Residue replacements in a nanobody designed against a ParB-like nuclease domain protein

The target was a ParB-like nuclease domain protein from Caudoviricetes: MNSMRLDELMSQYRPGSRTDWWLWSDEFQDLWSRQPDYMAKLLADINANGIHDPICLGTDGRIWDGHHRIAIATALGFQRVPVE

The starting nanobody, numbered sequentially along its chain, was: DVQLVESGGGLVQPGGSLRLSCAASGRTVSSLANGWFRQAPGKEREFVVAIFFNVPINDAVSLEGRFTISRDNAKNTVYLQINSLRPEDTAVYYCASGDPSGFFNLKNENSYAYWGQGTLVTVSS

Co-folded model of the target and the binder:
Amino acid sequence: MNSMRLDELMSQYRPGSRTDWWLWSDEFQDLWSRQPDYMAKLLADINANGIHDPICLGTDGRIWDGHHRIAIATALGFQRVPVE
Amino acid sequence: DVQLVESGGGLVQPGGSLRLSCAASGRTVSSLANGWFRQAPGKEREFVVAIFFNVPINDAVSLEGRFTISRDNAKNTVYLQINSLRPEDTAVYYCASGDPSGFFNLKNENSYAYWGQGTLVTVSS
Repeated sequence: MNSMRLDELMSQYRPGSRTDWWLWSDEFQDLWSRQPDYMAKLLADINANGIHDPICLGTDGRIWDGHHRIAIATALGFQRVPVE
Repeated sequence: DVQLVESGGGLVQPGGSLRLSCAASGRTVSSLANGWFRQAPGKEREFVVAIFFNVPINDAVSLEGRFTISRDNAKNTVYLQINSLRPEDTAVYYCASGDPSGFFNLKNENSYAYWGQGTLVTVSS
């Protein structure tokens, strides 16, 4: 399974299905505020078990899947995340 | 604006226990990430434990489960229970809070916007 530095991922890719002005900080704020119960459950799981489902990198320079995992990896201080 | 006030520090013998309190105002502790850091004399401030959504986050290797974070939402207060105290635990203990809606790392002191003044814990015979 390939991996990528989290800081490089967020510098090279933008959140998917958003306007060009939508920053990762906007995405994190949205995720934590709109889906607090889901995020809490995922935080607990990743804190205990790590990230097993890779982040889906889009060919258009956007993330196609994995926004919640990126937010939680940031909160837990992960250096690298699995990617595909 | 959030204000944090630590209390409960003092002199304790090795093997003893201590509970530190961090009274918060301005925002509820349940809406924030809450962490404890410590700074021993001559050393950099280091992460001890954090909690967010009732998920405790700690450096289990260096702390071996002796530090337990909790909170009381009714009193808007965060606690740090320290058990089996050792002389190397002597430090000023700081509570900190931050909003995880940005680029927030629960273990990194630079992610926390709000800090208490600290409370001194001294472990000696």

Every structure and effect described here came from prediction, not measurement.

In the first round, Ser101→Gly and Asn105→Ser in the binder's CDR3 produced predicted binding equivalent to that of the parent, the best design so far. Ser101 had only grazed target Gln29, and glycine grazed Gln29 and Trp32. Position 105 lay loosely against the target's Thr74 to Gly77 stretch before and after. With so little contact there was probably little to lose. The parent was kept.

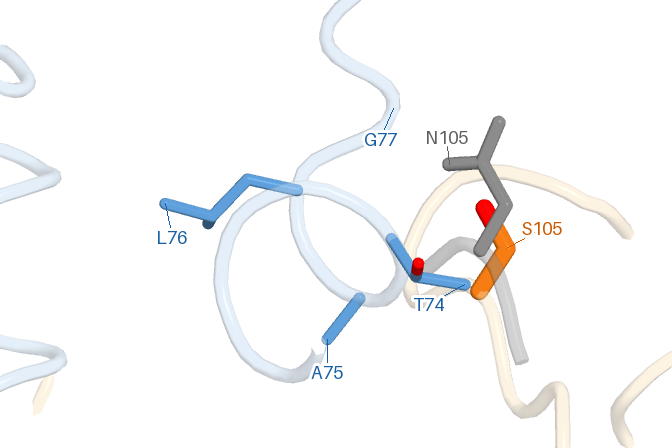
Asn105→Ser beside target Thr74, Ala75, Leu76 and Gly77, with the old side chain gray, the new one orange and target residues blue. The close-ups each come from a single predicted structure, whose polar contacts are dashed; the text follows the consensus of the predictions, so the two can differ.

Ser101→Ile with Phe104→Val, also in CDR3, pushed predicted binding essentially nowhere. The larger Ile101 rested against target Gln29, and Val104 made a main-chain hydrogen bond with target Ala75, which phenylalanine had only brushed. The backbone of binder Pro56 also bonded to target Asn47. These added contacts brought no clear benefit, and the parent stayed.

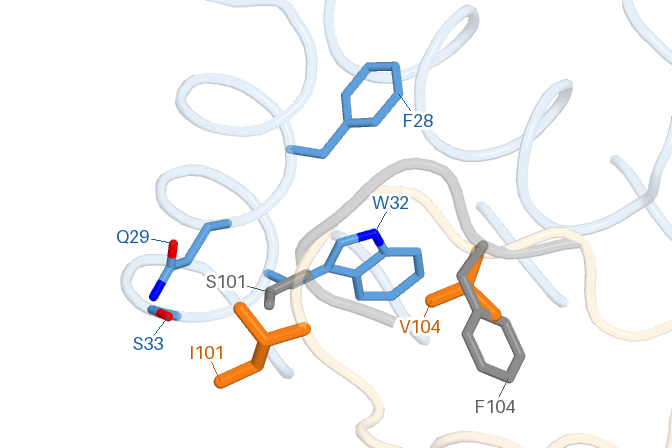
Ser101→Ile and Phe104→Val, with target Phe28, Gln29, Trp32 and Ser33.

Against the target, the form with Pro100→Ile and Gly102→Thr in CDR3 was predicted to perform better than the parent. Pro100 had made no consistent contact, whereas isoleucine lay against target Trp32, whose broad ring suits a branched hydrocarbon. Thr102 settled on target Ser25, which glycine had only skimmed, and the bond from binder Pro56 to target Asn47 appeared again. Either replacement could have supplied the gain. This design became the parent.

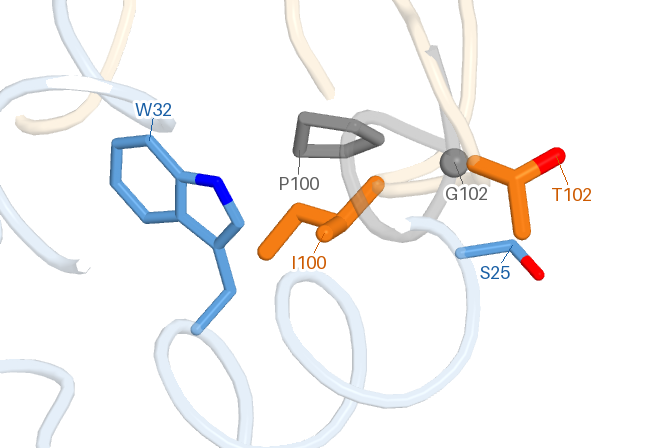
Pro100→Ile and Gly102→Thr, with target Ser25 and Trp32.

The next round, Thr102→Val with Leu106→His, greatly destabilized the modelled complex, leaving no reliable placement for the binder. In the parent, Thr102 had contacted target Ser25, while Leu106 in CDR3 both leaned on target Ala75 and shared a backbone hydrogen bond with it. Valine nearly matches threonine in shape, so the polar histidine ring beside alanine's methyl group was the likelier problem, though it was not tested alone. Both were discarded.

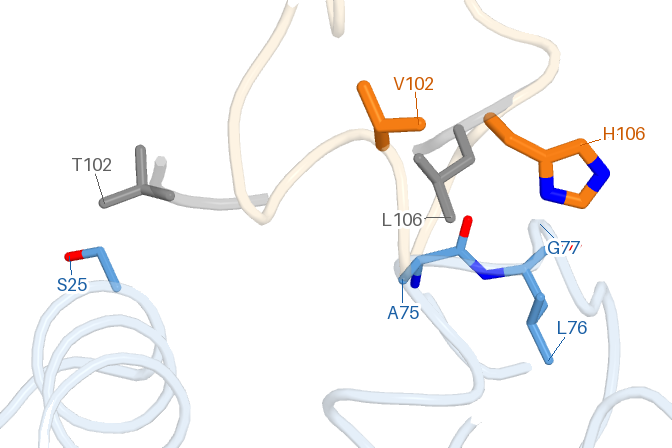
Thr102→Val and Leu106→His laid onto the parent's pose, with target Ser25, Ala75, Leu76 and Gly77.

The predicted effect of Thr102→Ile and Phe103→Arg was reduced engagement of the target. Ile102 kept the contact with target Ser25 and added Phe28. However, Phe103 in CDR3 had covered target Met10, Trp24, Ser25 and Phe28, and arginine found no lasting partner. A charged group was probably a poor match for that largely hydrophobic patch. The parent was retained.

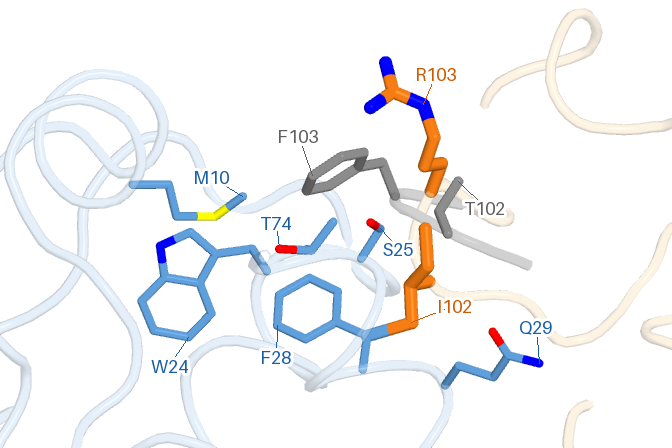
Thr102→Ile and Phe103→Arg, with target Met10, Trp24, Ser25, Phe28, Gln29 and Thr74.

After Phe52→Trp and Val55→Leu in CDR2, modelled binding moved sharply downward, and the binder's position became uncertain. Phe52 had sat against target Trp32 and Leu43, and Val55 against Leu43 and Ala44. Both replacements preserved hydrophobic character but added bulk, so crowding around target Leu43 was a plausible cause. Neither was carried forward.

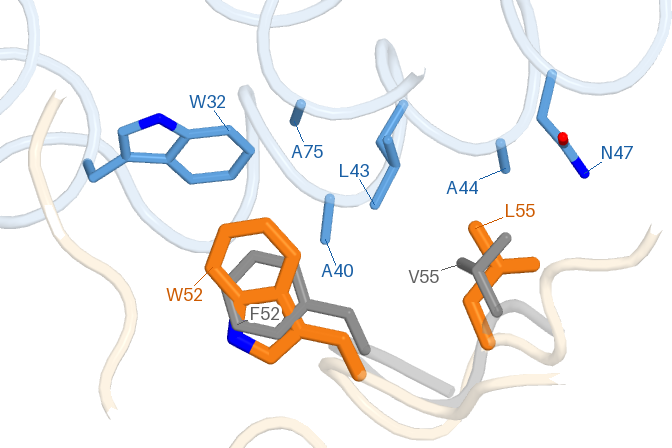
Phe52→Trp and Val55→Leu, with target Trp32, Ala40, Leu43, Ala44, Asn47 and Ala75.

Phe103→Gln with Asn105→Tyr produced far looser predicted binding than the parent, with no dependable arrangement of the two chains. Glutamine offered a polar amide where phenylalanine had covered the patch around target Trp24 and Phe28. Tyrosine brought a large ring where asparagine had merely brushed target Thr74 to Gly77. Either could have been responsible, and the parent stood.

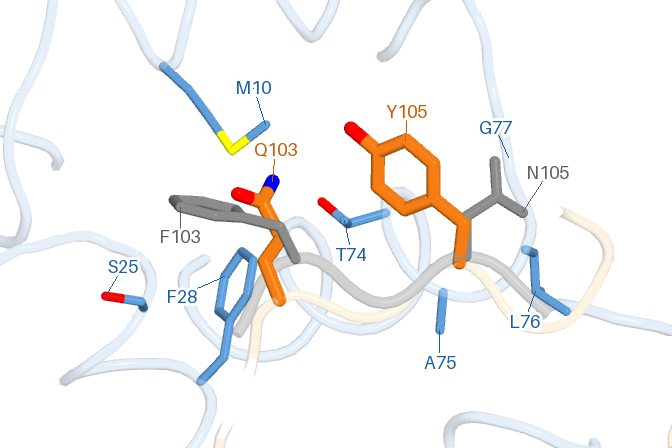
Phe103→Gln and Asn105→Tyr, with target Met10, Ser25, Phe28, Thr74, Ala75, Leu76 and Gly77.

Phe52→Thr with Asn105→Tyr pushed predicted binding steeply downward, again without a credible docked structure. Threonine was presumably too short and polar to span target Trp32 and Leu43 as phenylalanine had. Tyr105 had now appeared in two large losses, but each time beside the removal of a well-seated phenylalanine, so its own effect remained unknown. The pair was dropped.

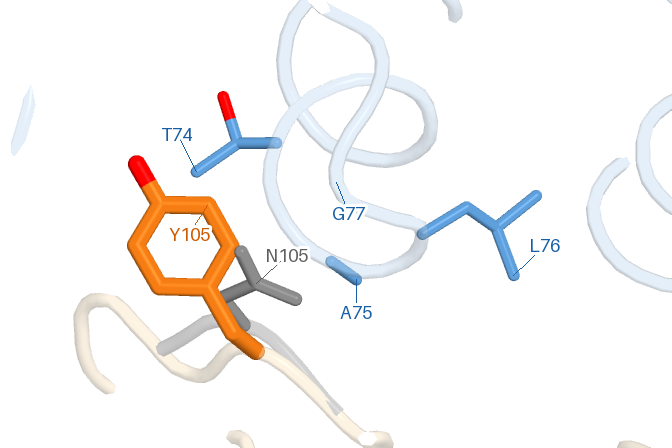
Asn105→Tyr beside target Thr74, Ala75, Leu76 and Gly77.

The form with Ser31→Asp in CDR1 and Leu106→Pro in CDR3 was predicted to perform far worse than the parent and could not be placed with confidence. Ser31 had no regular contact with the target, whereas Leu106 had held target Ala75 through both side chain and backbone. Proline lacks an amide hydrogen and restricts the main chain, so it may have disrupted that pairing, although the added charge at 31 could not be excluded. The parent was unchanged.

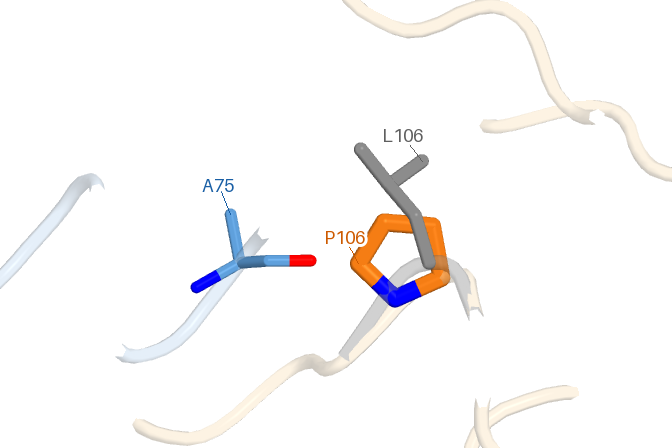
Leu106→Pro beside target Ala75.

Val55→Asn with Leu106→Trp strongly destabilized the predicted complex, and no trustworthy binding geometry emerged. Asparagine put a polar group where valine had met the nonpolar target Leu43 and Ala44. Tryptophan demanded much more room beside target Ala75 than leucine had. Both were plausible mismatches, and neither was kept.

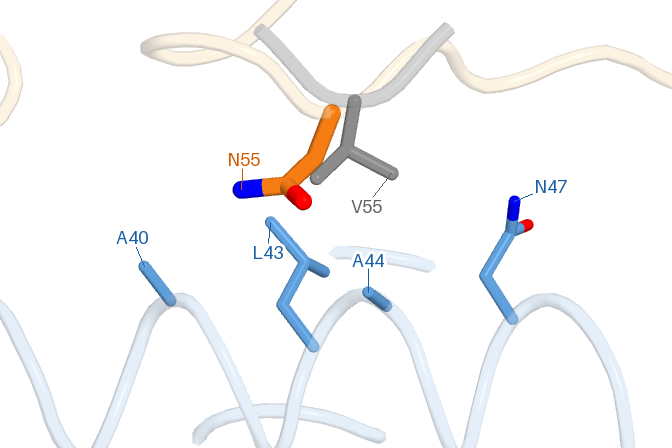
Val55→Asn laid onto the parent's pose, with target Ala40, Leu43, Ala44 and Asn47.

With Pro56→Ile in CDR2 and Thr102→Gly in CDR3, predicted engagement improved relative to the parent. Ile56 retained proline's backbone hydrogen bond to target Asn47, while the restored Gly102 only skimmed target Ser25, Phe28 and Gln29. Binder Phe53 lost its contact with target Pro36, and binder Ile57 its contact with Asn47. The contacts did not explain the gain, though both loops may have been freer to settle. This design became the parent, and it raised the possibility that Ile100 had mattered more than Thr102 in the third round.

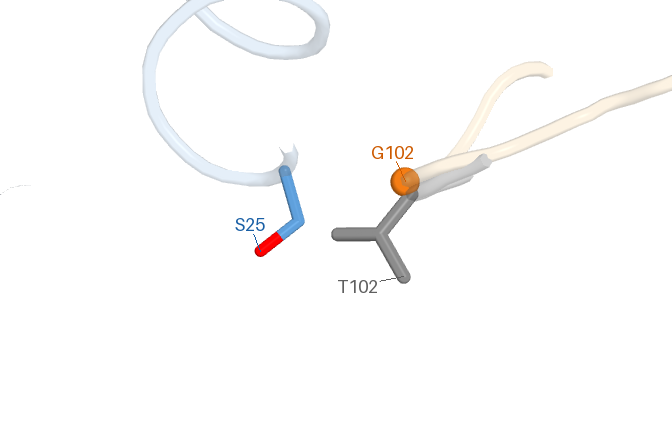
Thr102→Gly beside target Ser25.

After Val55→Ala and Ile100→Gly, modelled binding moved far downward and the binder shifted on the target. Val55 had been nestled among target Leu43, Ala44 and Asn47, but alanine ended up by Trp32 and Ala40. Gly100 lost isoleucine's hold on target Trp32. Binder Phe52 left Leu43, and the bond from binder Ile56 to Asn47 broke. New contacts, including those of binder Asn54 with target Pro36 and Asp37, did not compensate. The two trimmed side chains had apparently helped fix the orientation, and the parent was kept.

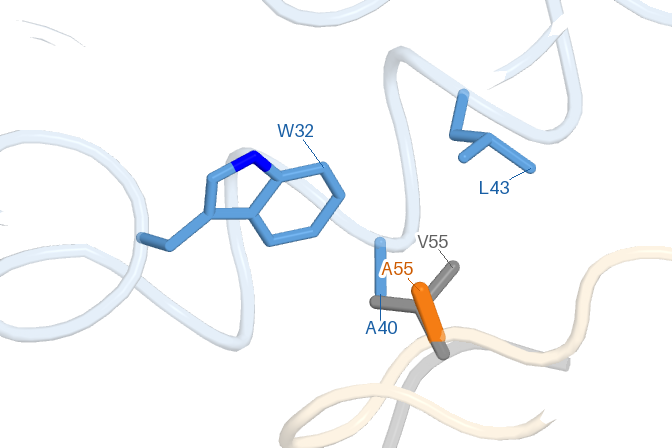
Val55→Ala with the parent laid onto the new pose, showing target Trp32, Ala40 and Leu43.

Phe53→Arg in CDR2 with Phe103→Leu in CDR3 produced much tighter predicted binding than the parent. Phe53 had rested on target Trp32 and Ala40; arginine kept Ala40 and formed a salt bridge with Asp37, pairing opposite charges. Leu103 covered less than phenylalanine, giving up target Met10, Trp24 and Thr74, but remained a hydrophobic partner for Phe28 and still met Ser25. Binder Leu106 also reached target Leu43. The salt bridge was an attractive explanation, but a better fit of CDR3 could have contributed too. Both replacements passed into the new parent.

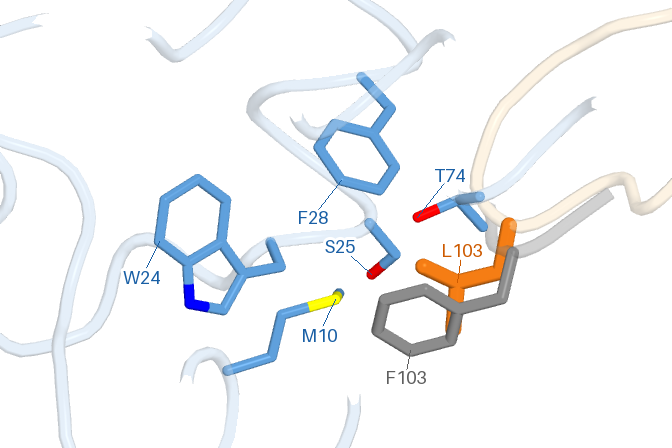
Phe103→Leu, with target Met10, Trp24, Ser25, Phe28 and Thr74.

Phe52→Leu with Ser101→Asn pushed predicted binding downward. Leucine still touched target Trp32 and Leu43, though without an aromatic ring it may have filled the space less well. In this parent Ser101 hydrogen-bonded to target Gln29, and asparagine merely lay against it. Either change could have accounted for the loss, and both were set aside.

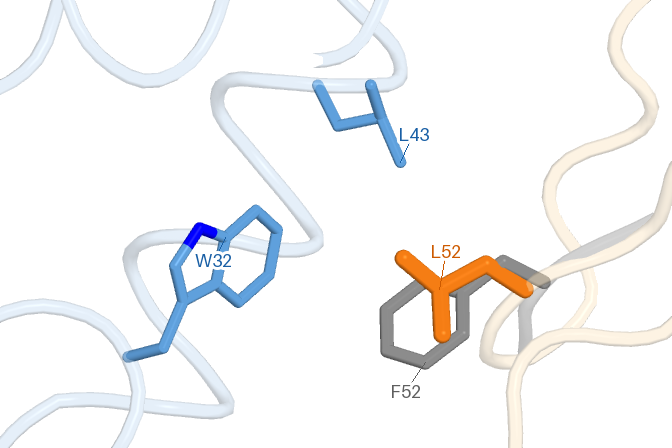
Phe52→Leu between target Trp32 and Leu43.

The form with Leu103→Glu and Leu106→Met was predicted to perform worse than the parent. Glutamate kept the contacts with target Ser25 and Phe28, reached Met10 and hydrogen-bonded to the Ser25 backbone, but placing a charge on this greasy surface probably cost more than it returned. Met106 preserved the main-chain bond to target Ala75 while losing leucine's side-chain contacts with Leu43 and Ala75. The parent remained.

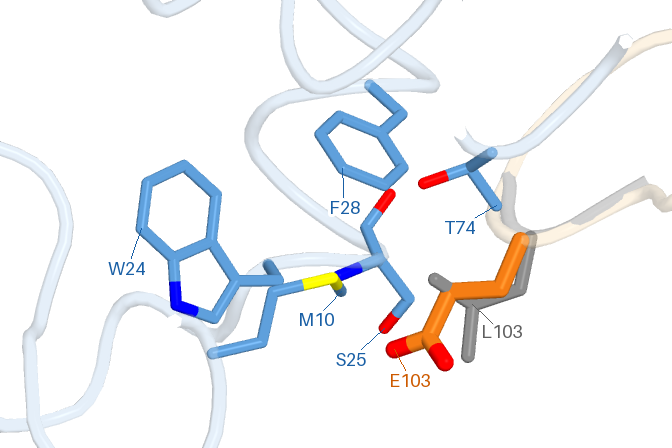
Leu103→Glu, with target Met10, Trp24, Ser25, Phe28 and Thr74.

Val55→Met with Gly102→Tyr severely destabilized the modelled complex, leaving the binding mode unresolved. Methionine was longer than the valine that had fitted against target Leu43, Ala44 and Asn47. Gly102 had by now come close enough to target Gln29 for a backbone hydrogen bond, which may have left no room for a tyrosine ring. Neither replacement was adopted.

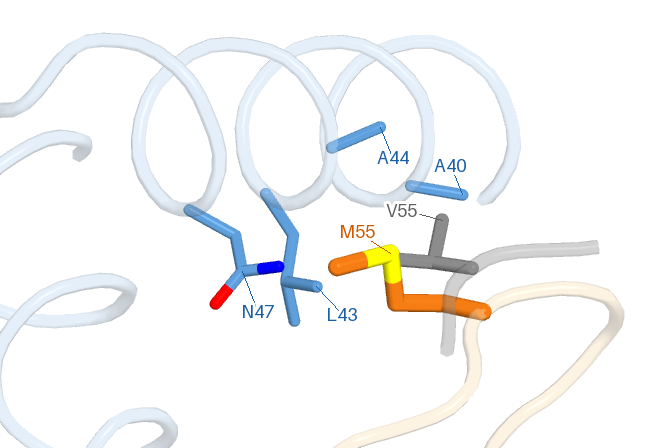
Val55→Met, with target Ala40, Leu43, Ala44 and Asn47.

The predicted effect of Gly102→Ser and Asn105→Thr was greatly reduced engagement. Ser102 lost glycine's backbone bond to target Gln29 and made no stable contact instead. Thr105 gained a hydrogen bond to the backbone of target Thr74, which asparagine had only grazed. An earlier parent had accommodated threonine at 102, so any need for glycine probably depended on how the loop now sat, and Thr105 might have shared the blame. The parent was kept.

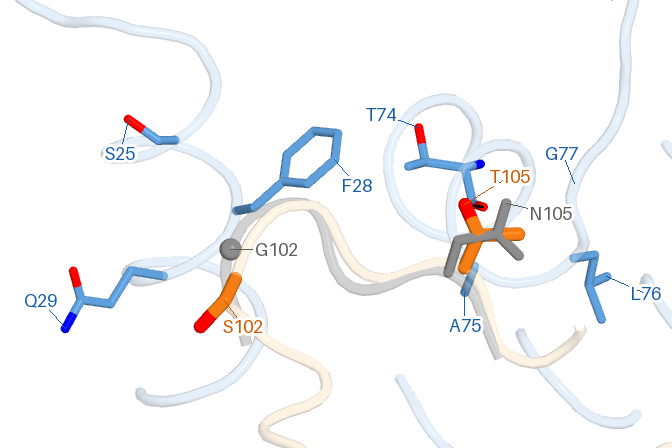
Gly102→Ser and Asn105→Thr, with target Ser25, Phe28, Gln29, Thr74, Ala75, Leu76 and Gly77.

After Phe52→Ile in CDR2 and Lys107→Val in CDR3, modelled binding moved far downward. Ile52 reached target Trp32 but no longer Leu43. Lys107 had lain along target Leu76 and hydrogen-bonded to its backbone, whereas the short valine only brushed Ala75. Binder Val55 and Ile56 lost their contacts with target Asn47, and binder Leu106 left Leu43. Fresh contacts from binder Arg53, Val55 and Ile57 did not offset what looked like a general loosening, and the pair was rejected.

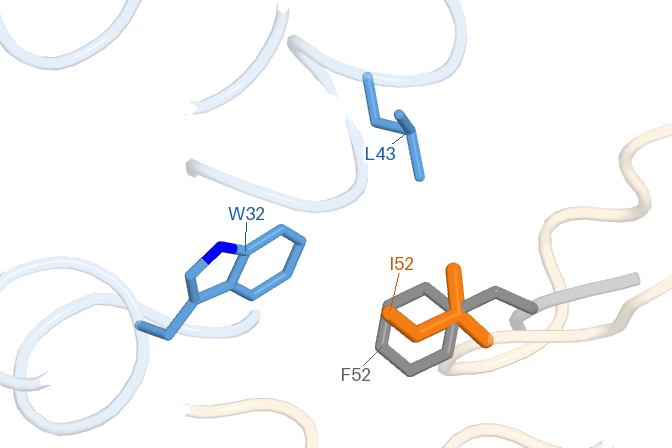
Phe52→Ile, with target Trp32 and Leu43.

The best design overall came from the thirteenth round and carried Phe53→Arg, Pro56→Ile, Pro100→Ile and Phe103→Leu. It was predicted to bind far better than the starting nanobody, with a confidently modelled interface.

Its sequence was: DVQLVESGGGLVQPGGSLRLSCAASGRTVSSLANGWFRQAPGKEREFVVAIFRNVIINDAVSLEGRFTISRDNAKNTVYLQINSLRPEDTAVYYCASGDISGLFNLKNENSYAYWGQGTLVTVSS

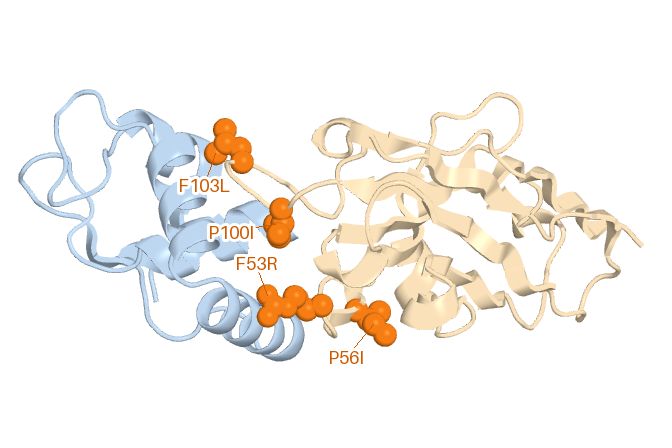
The whole final complex, with the target pale blue, the binder pale orange and the side chains that differ from the start as orange spheres.

The predictions favored a closely fitted hydrophobic core on the target's helices. In the binder, that meant an aromatic Phe52 across target Trp32 and Leu43, a compact Val55 against Leu43, Ala44 and Asn47, Ile100 on Trp32, a nonpolar residue such as Leu103 on Phe28, and Leu106 on Leu43 and Ala75. Binder Ile57 added a contact with target Leu76.

Around that core they favored well-matched polar partners: a positive Arg53 for target Asp37, the small Ser101 and Gly102 bonding to target Gln29, and a long Lys107 reaching the target's Leu76 backbone. Main-chain bonds from binder 56 to target Asn47 and from binder 106 to target Ala75 completed the interface.

The predictions disfavored charged or polar residues at binder 103, every tested departure from Phe52, Val55 or Leu106, and side chains at 102 once its backbone had engaged target Gln29. Because all replacements came in pairs, these preferences were inferences, firmest where several different variants at one position pointed the same way.